User: The target is a DUF2917 family protein from Aquitalea.

Target sequence: MSTLILRQGEVMRLSGQLPLSLQVAQGRIWISYCGQDVILRRGDCWQPGQARGEILLLEAMNGPAALELQLTGQHAPLRLASCN

Starting nanobody, numbered sequentially along the chain: QVQLQESGGGLVQAGGSLRLSCAASERTFSTYTMGWFRQGPGKEREFAAAINPSGGTTYYADSVKGRFTISRDNDKNTVYLQMNSLKPDDTAVYYCAAAPARGNVISIDPEGYDYWGQGTQVTVSS

Expert: All structures and binding effects here are computed, not measured.

User: What does N104→G + I108→V do in the nanobody's CDR3?

Expert: Predicted affinity is lower. Binder residue 104 only grazes the target either way, and V108 keeps isoleucine's contacts: packing against target Q23 and G43, and a backbone hydrogen bond to G43. The contacts leave the loss unexplained, though glycine may loosen the loop.

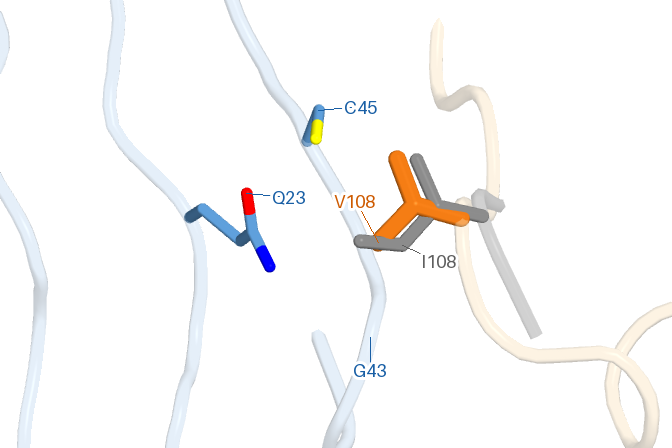
I108→V near target Q23, G43 and C45, with the old side chain gray, the new one orange and target residues blue. The close-ups each come from a single predicted structure, whose polar contacts are dashed; some don't hold up in repeat predictions, and the text doesn't count them.

User: What about N104→I + D109→Q?

Expert: This is a large predicted loss, with no reliable binding pose. The parent's D109 forms a salt bridge with target R42, which neutral glutamine cannot make, while N104 just brushes target C45. Either mutation could be responsible.

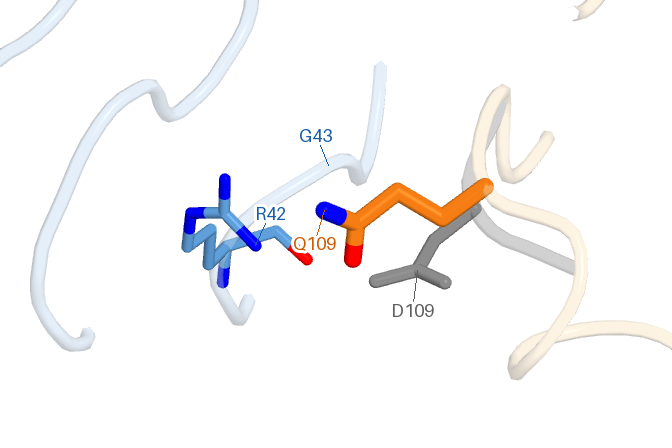
D109→Q beside target R42 and G43.

User: And I106→F + S107→R, also in CDR3?

Expert: The candidate comes out far behind in the prediction, and its placement is uncertain. In the parent, I106 pairs its backbone with target C45, and S107 lightly touches target G43 and D44. Bulkier side chains may obstruct that close approach.

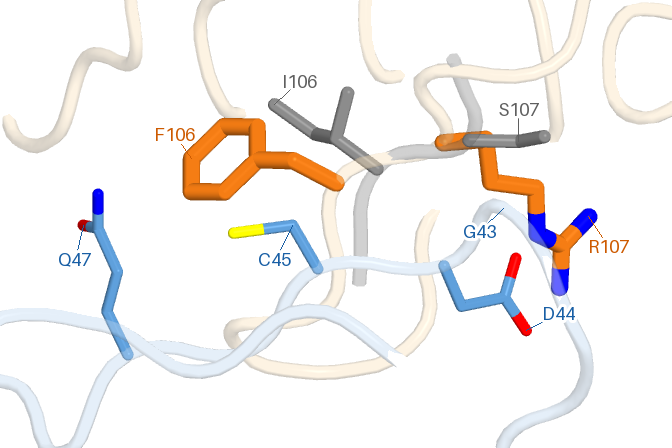
I106→F + S107→R with target G43, D44, C45 and Q47.

User: How does I106→G + D109→K fare?

Expert: Predicted affinity is much lower, and no convincing complex emerges. Glycine could still hydrogen-bond to target C45 but is more flexible. Lysine replaces the attraction to target R42 with a like charge, a plausible further cost.

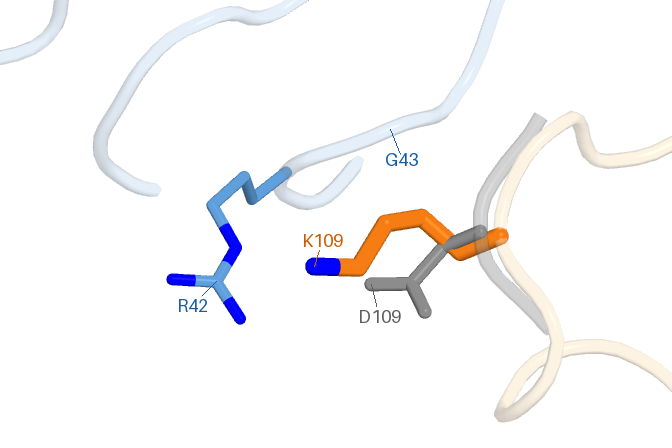
D109→K overlaid on the parent's pose, by target R42 and G43.

User: What happens with Y59→W in CDR2 + S107→N?

Expert: The predicted effect is negative. W59 keeps tyrosine's packing on target C45 and Q47 and adds S21. N107 goes from serine's light touch to packing on target G43 and hydrogen bonding to D44 and the R42 backbone, while binder E111 gains a salt bridge with R42. These added contacts do not account for a loss.

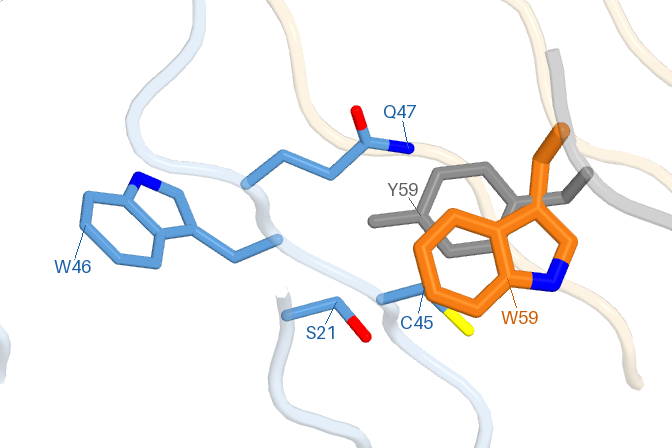
Y59→W among target S21, C45, W46 and Q47.

User: And R102→S + I108→V?

Expert: The modelled interface deteriorates sharply, leaving no dependable pose. Binder R102 lies near the like-charged target R41 but forms a salt bridge with target D44. Losing that bridge may matter, although valine also shortens the side chain that meets target Q23.

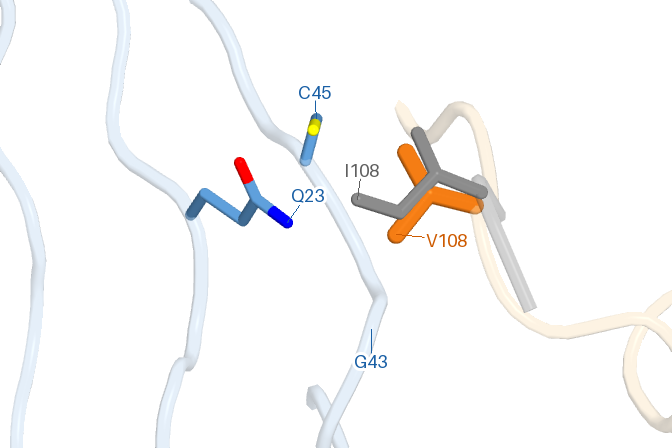
I108→V near target Q23, G43 and C45.

User: What does Y59→F + D109→L do?

Expert: Predicted affinity is higher, and this candidate becomes the parent. F59 lacks tyrosine's hydroxyl but still packs on target C45 and Q47. L109 trades the salt bridge for packing against target R42 and G43. Arginine's long hydrocarbon stem may suit leucine, though the two mutations' contributions cannot be separated.

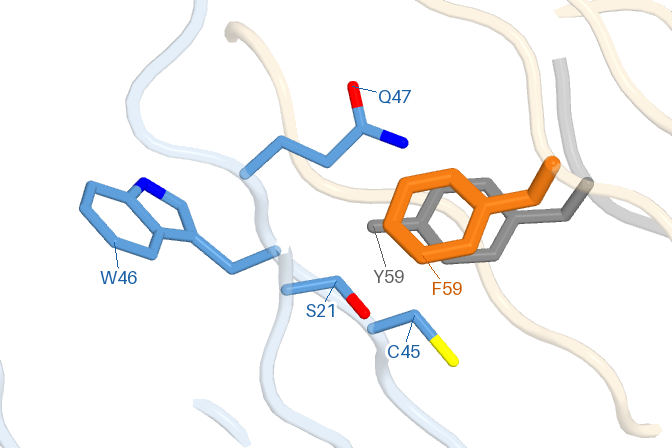
Y59→F among target S21, C45, W46 and Q47.

User: How about I106→K + S107→K?

Expert: The prediction puts it far behind, without a trustworthy pose. Two positive charges enter the stretch that pairs with target C45 and skims G43 and D44. Repulsion from target R41 and R42 is one possible cause, and crowding another.

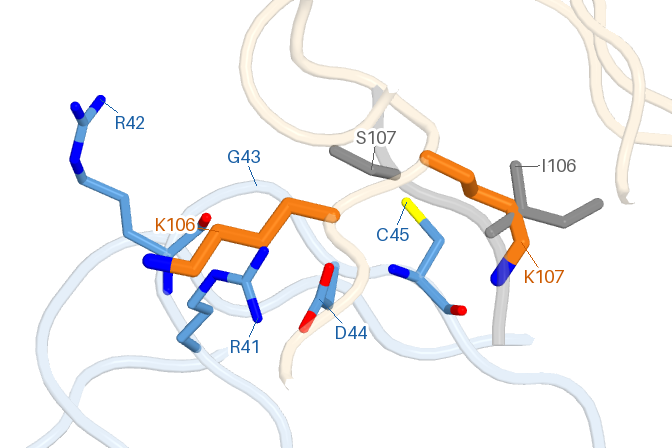
I106→K + S107→K overlaid on the parent's pose, along target R41 to C45.

User: And I108→V + L109→F?

Expert: That gives a predicted loss. V108 retains its packing and backbone bond with target G43 but no longer reaches Q23. F109 covers target R42 and G43 as leucine does, so the ring finds no new partner. Every candidate so far with V108 trails, always alongside another mutation.

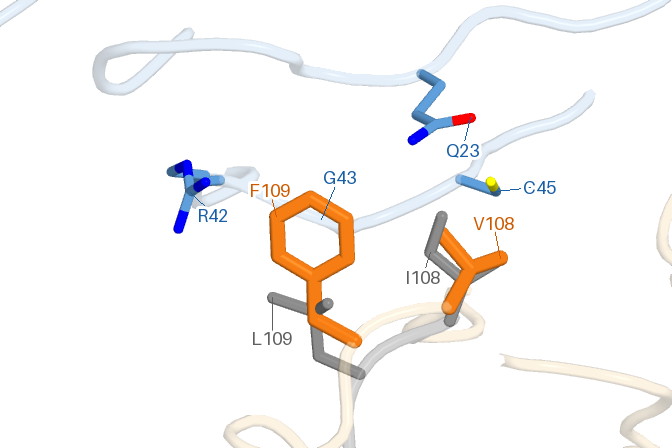
I108→V + L109→F with target Q23, R42, G43 and C45.

User: What follows from F59→M + L109→Q?

Expert: Predicted affinity drops steeply. M59 still meets target C45 but loses the ring's contact with Q47. Q109 lies against target R42 and G43 like leucine, yet is polar. Poorer nonpolar packing at either site could explain the drop.

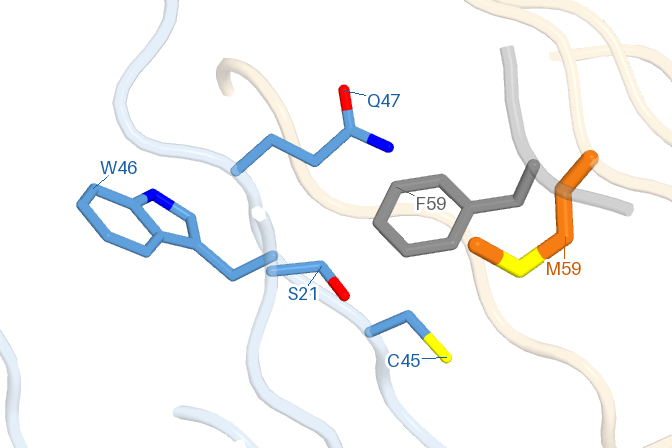
F59→M among target S21, C45, W46 and Q47.

User: What about S107→D + I108→Y?

Expert: The predicted effect is strongly negative, and the binding pose is unresolved. Aspartate would put a negative charge near target D44, where serine makes only faint contact. Tyrosine may be too large for isoleucine's place against target Q23 and G43.

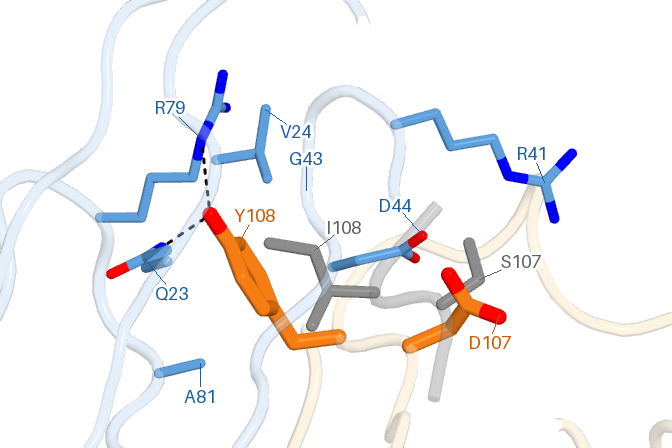
S107→D + I108→Y with target Q23, R41, G43 and D44.

User: And V105→F + L109→A?

Expert: It is a large predicted loss, with no settled pose. The parent's V105 rests on target L40 and D44, where a ring may fit poorly. Alanine also removes most of the side chain that covers target R42 and G43.

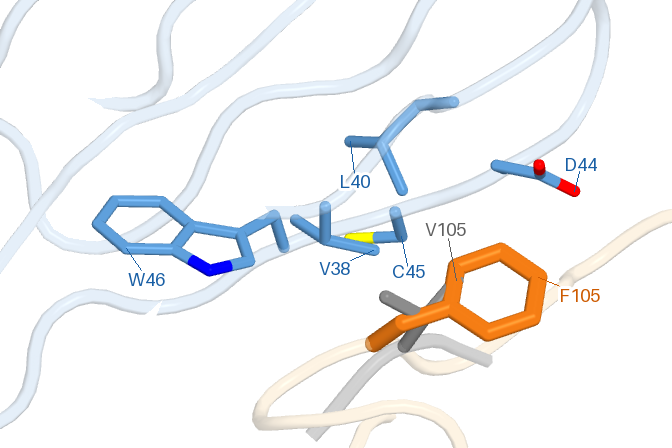
V105→F near target V38, L40, D44 and W46.

User: How does V105→Y + S107→N compare?

Expert: It comes out far behind in the prediction. Y105 keeps target L40 and reaches V38 and W46, but gives up D44. N107 packs on target G43 and hydrogen-bonds to D44, where serine scarcely touches. The contacts offer no clear explanation, but both candidates with a ring at 105 trail, as do both with N107.

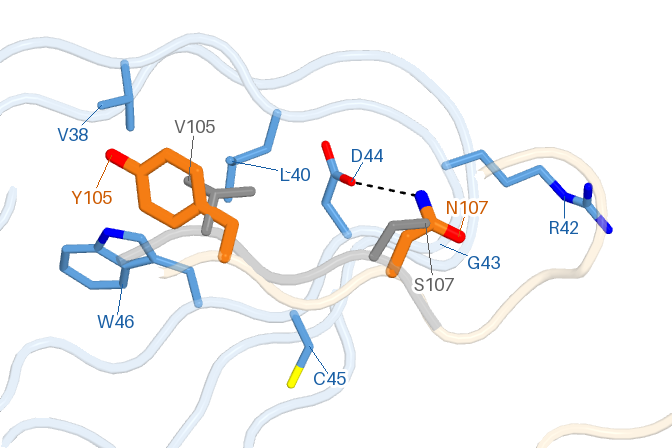
V105→Y + S107→N with target V38, L40, G43, D44 and W46.

User: What does F59→W + N104→S do?

Expert: Predicted affinity is essentially unchanged, so the parent stays. W59 preserves the packing on target C45 and Q47 and adds S21. S104 grazes target C45 and W46, dropping asparagine's faint contact with Q47. Both seem tolerated, unless their effects cancel.

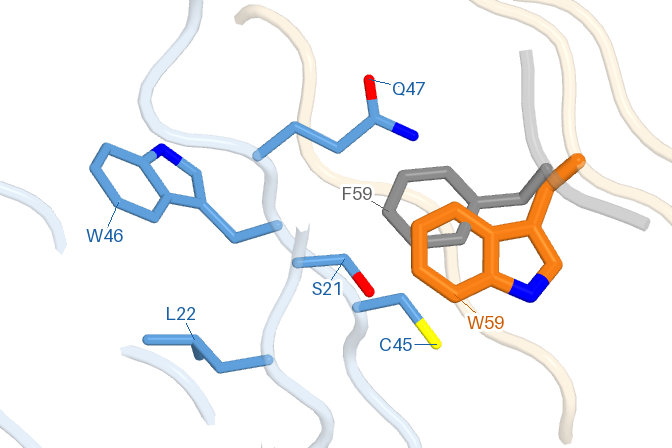
F59→W among target S21, C45, W46 and Q47.

User: And F59→Y + L109→E?

Expert: The modelled interface deteriorates. Y59 touches target C45 but here misses Q47. E109 keeps the packing on target R42 and G43 and restores a salt bridge with R42. This resembles the starting tyrosine and aspartate pair, and again suggests that the nonpolar combination suits this surface better.

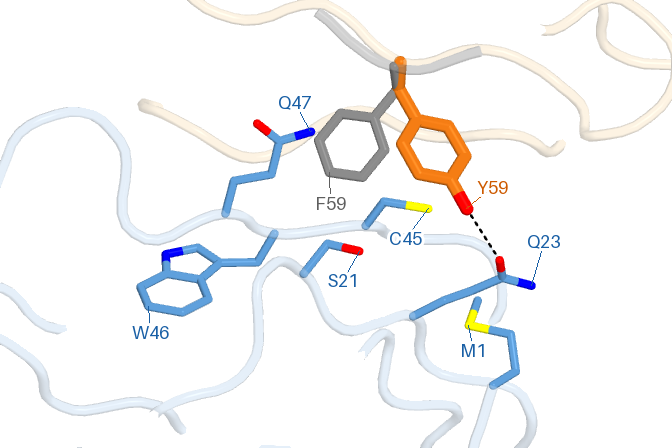
F59→Y near target S21, C45, W46 and Q47.

User: What about R102→H + I108→N?

Expert: Predicted affinity is far lower, and the nanobody cannot be placed reliably. Histidine, shorter and mostly neutral, is unlikely to preserve arginine's salt bridge with target D44. Asparagine makes the side chain facing target Q23 and G43 polar. Either could weaken the interface.

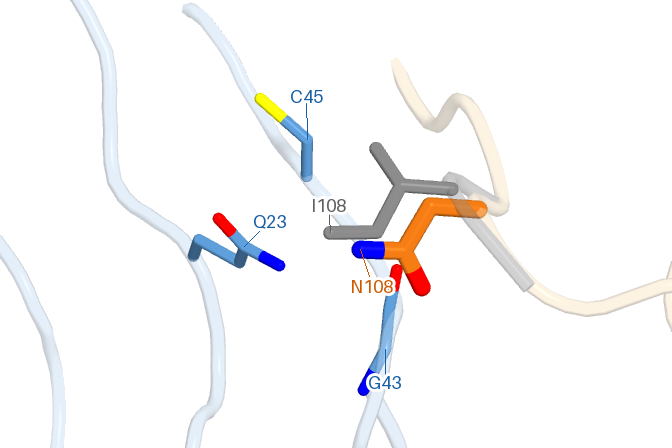
I108→N near target Q23, G43 and C45.

User: And N52→L + T58→D in CDR2?

Expert: This is a predicted gain, and both mutations are carried forward. Binder residue 52 has no stable target contact before or after, and 58 only brushes target Q47. The new contacts arise in CDR3: N104 forms a backbone hydrogen bond with target Q47, V105 packs on W46, and I106 packs on C45. The effect appears indirect, perhaps through how the loops sit together.

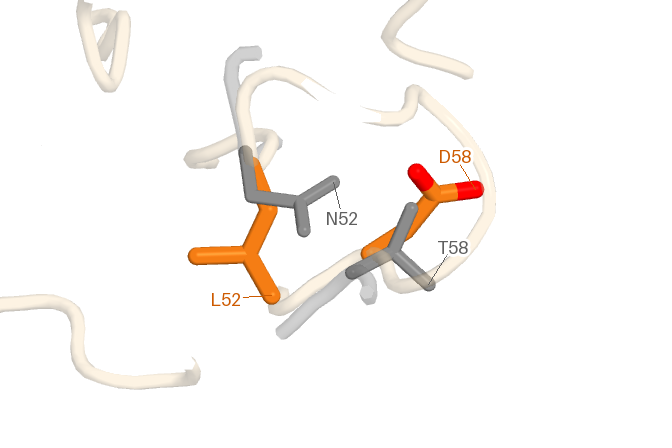
N52→L + T58→D, with no target residue close enough to be drawn.

User: Which design is best overall?

Expert: The one carrying N52→L + T58→D + Y59→F + D109→L. Its predicted affinity is much higher than the starting nanobody's, with moderate confidence in the modelled interface.

Final sequence: QVQLQESGGGLVQAGGSLRLSCAASERTFSTYTMGWFRQGPGKEREFAAAILPSGGTDFYADSVKGRFTISRDNDKNTVYLQMNSLKPDDTAVYYCAAAPARGNVISILPEGYDYWGQGTQVTVSS

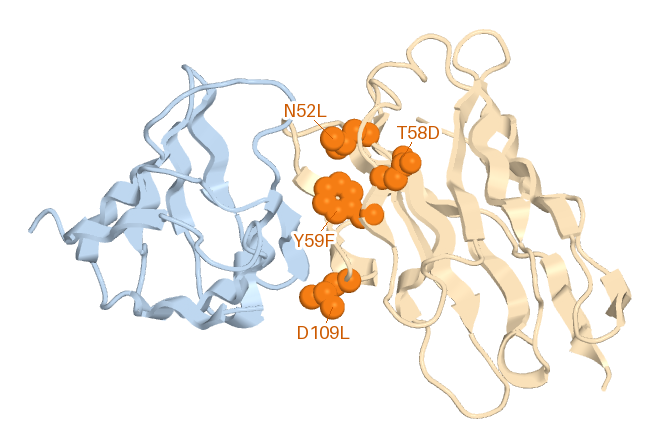
The final complex, with the target pale blue, the binder pale orange and side chains that differ from the start as orange spheres.

User: What does this target want from a binder?

Expert: The predictions favor a CDR3 running along the target's strand edge, with binder N104, I106 and I108 making backbone hydrogen bonds to target Q47, C45 and G43. Around that, they favor compact V105 against target V38, L40, D44 and W46, isoleucines at 106 and 108, a small serine at 107, R102 paired with target D44, and leucine at 109 over target R42 and G43. In CDR2, they favor phenylalanine or possibly tryptophan at 59 against target C45 and Q47, with L52 and D58 apparently helping indirectly.

They disfavor rings or added charges at binder positions 105 to 108, shortening I108, replacing R102, and swapping L109 for a polar residue. Because every candidate changes two residues, these preferences are inferences, and extra contacts alone do not guarantee higher predicted affinity.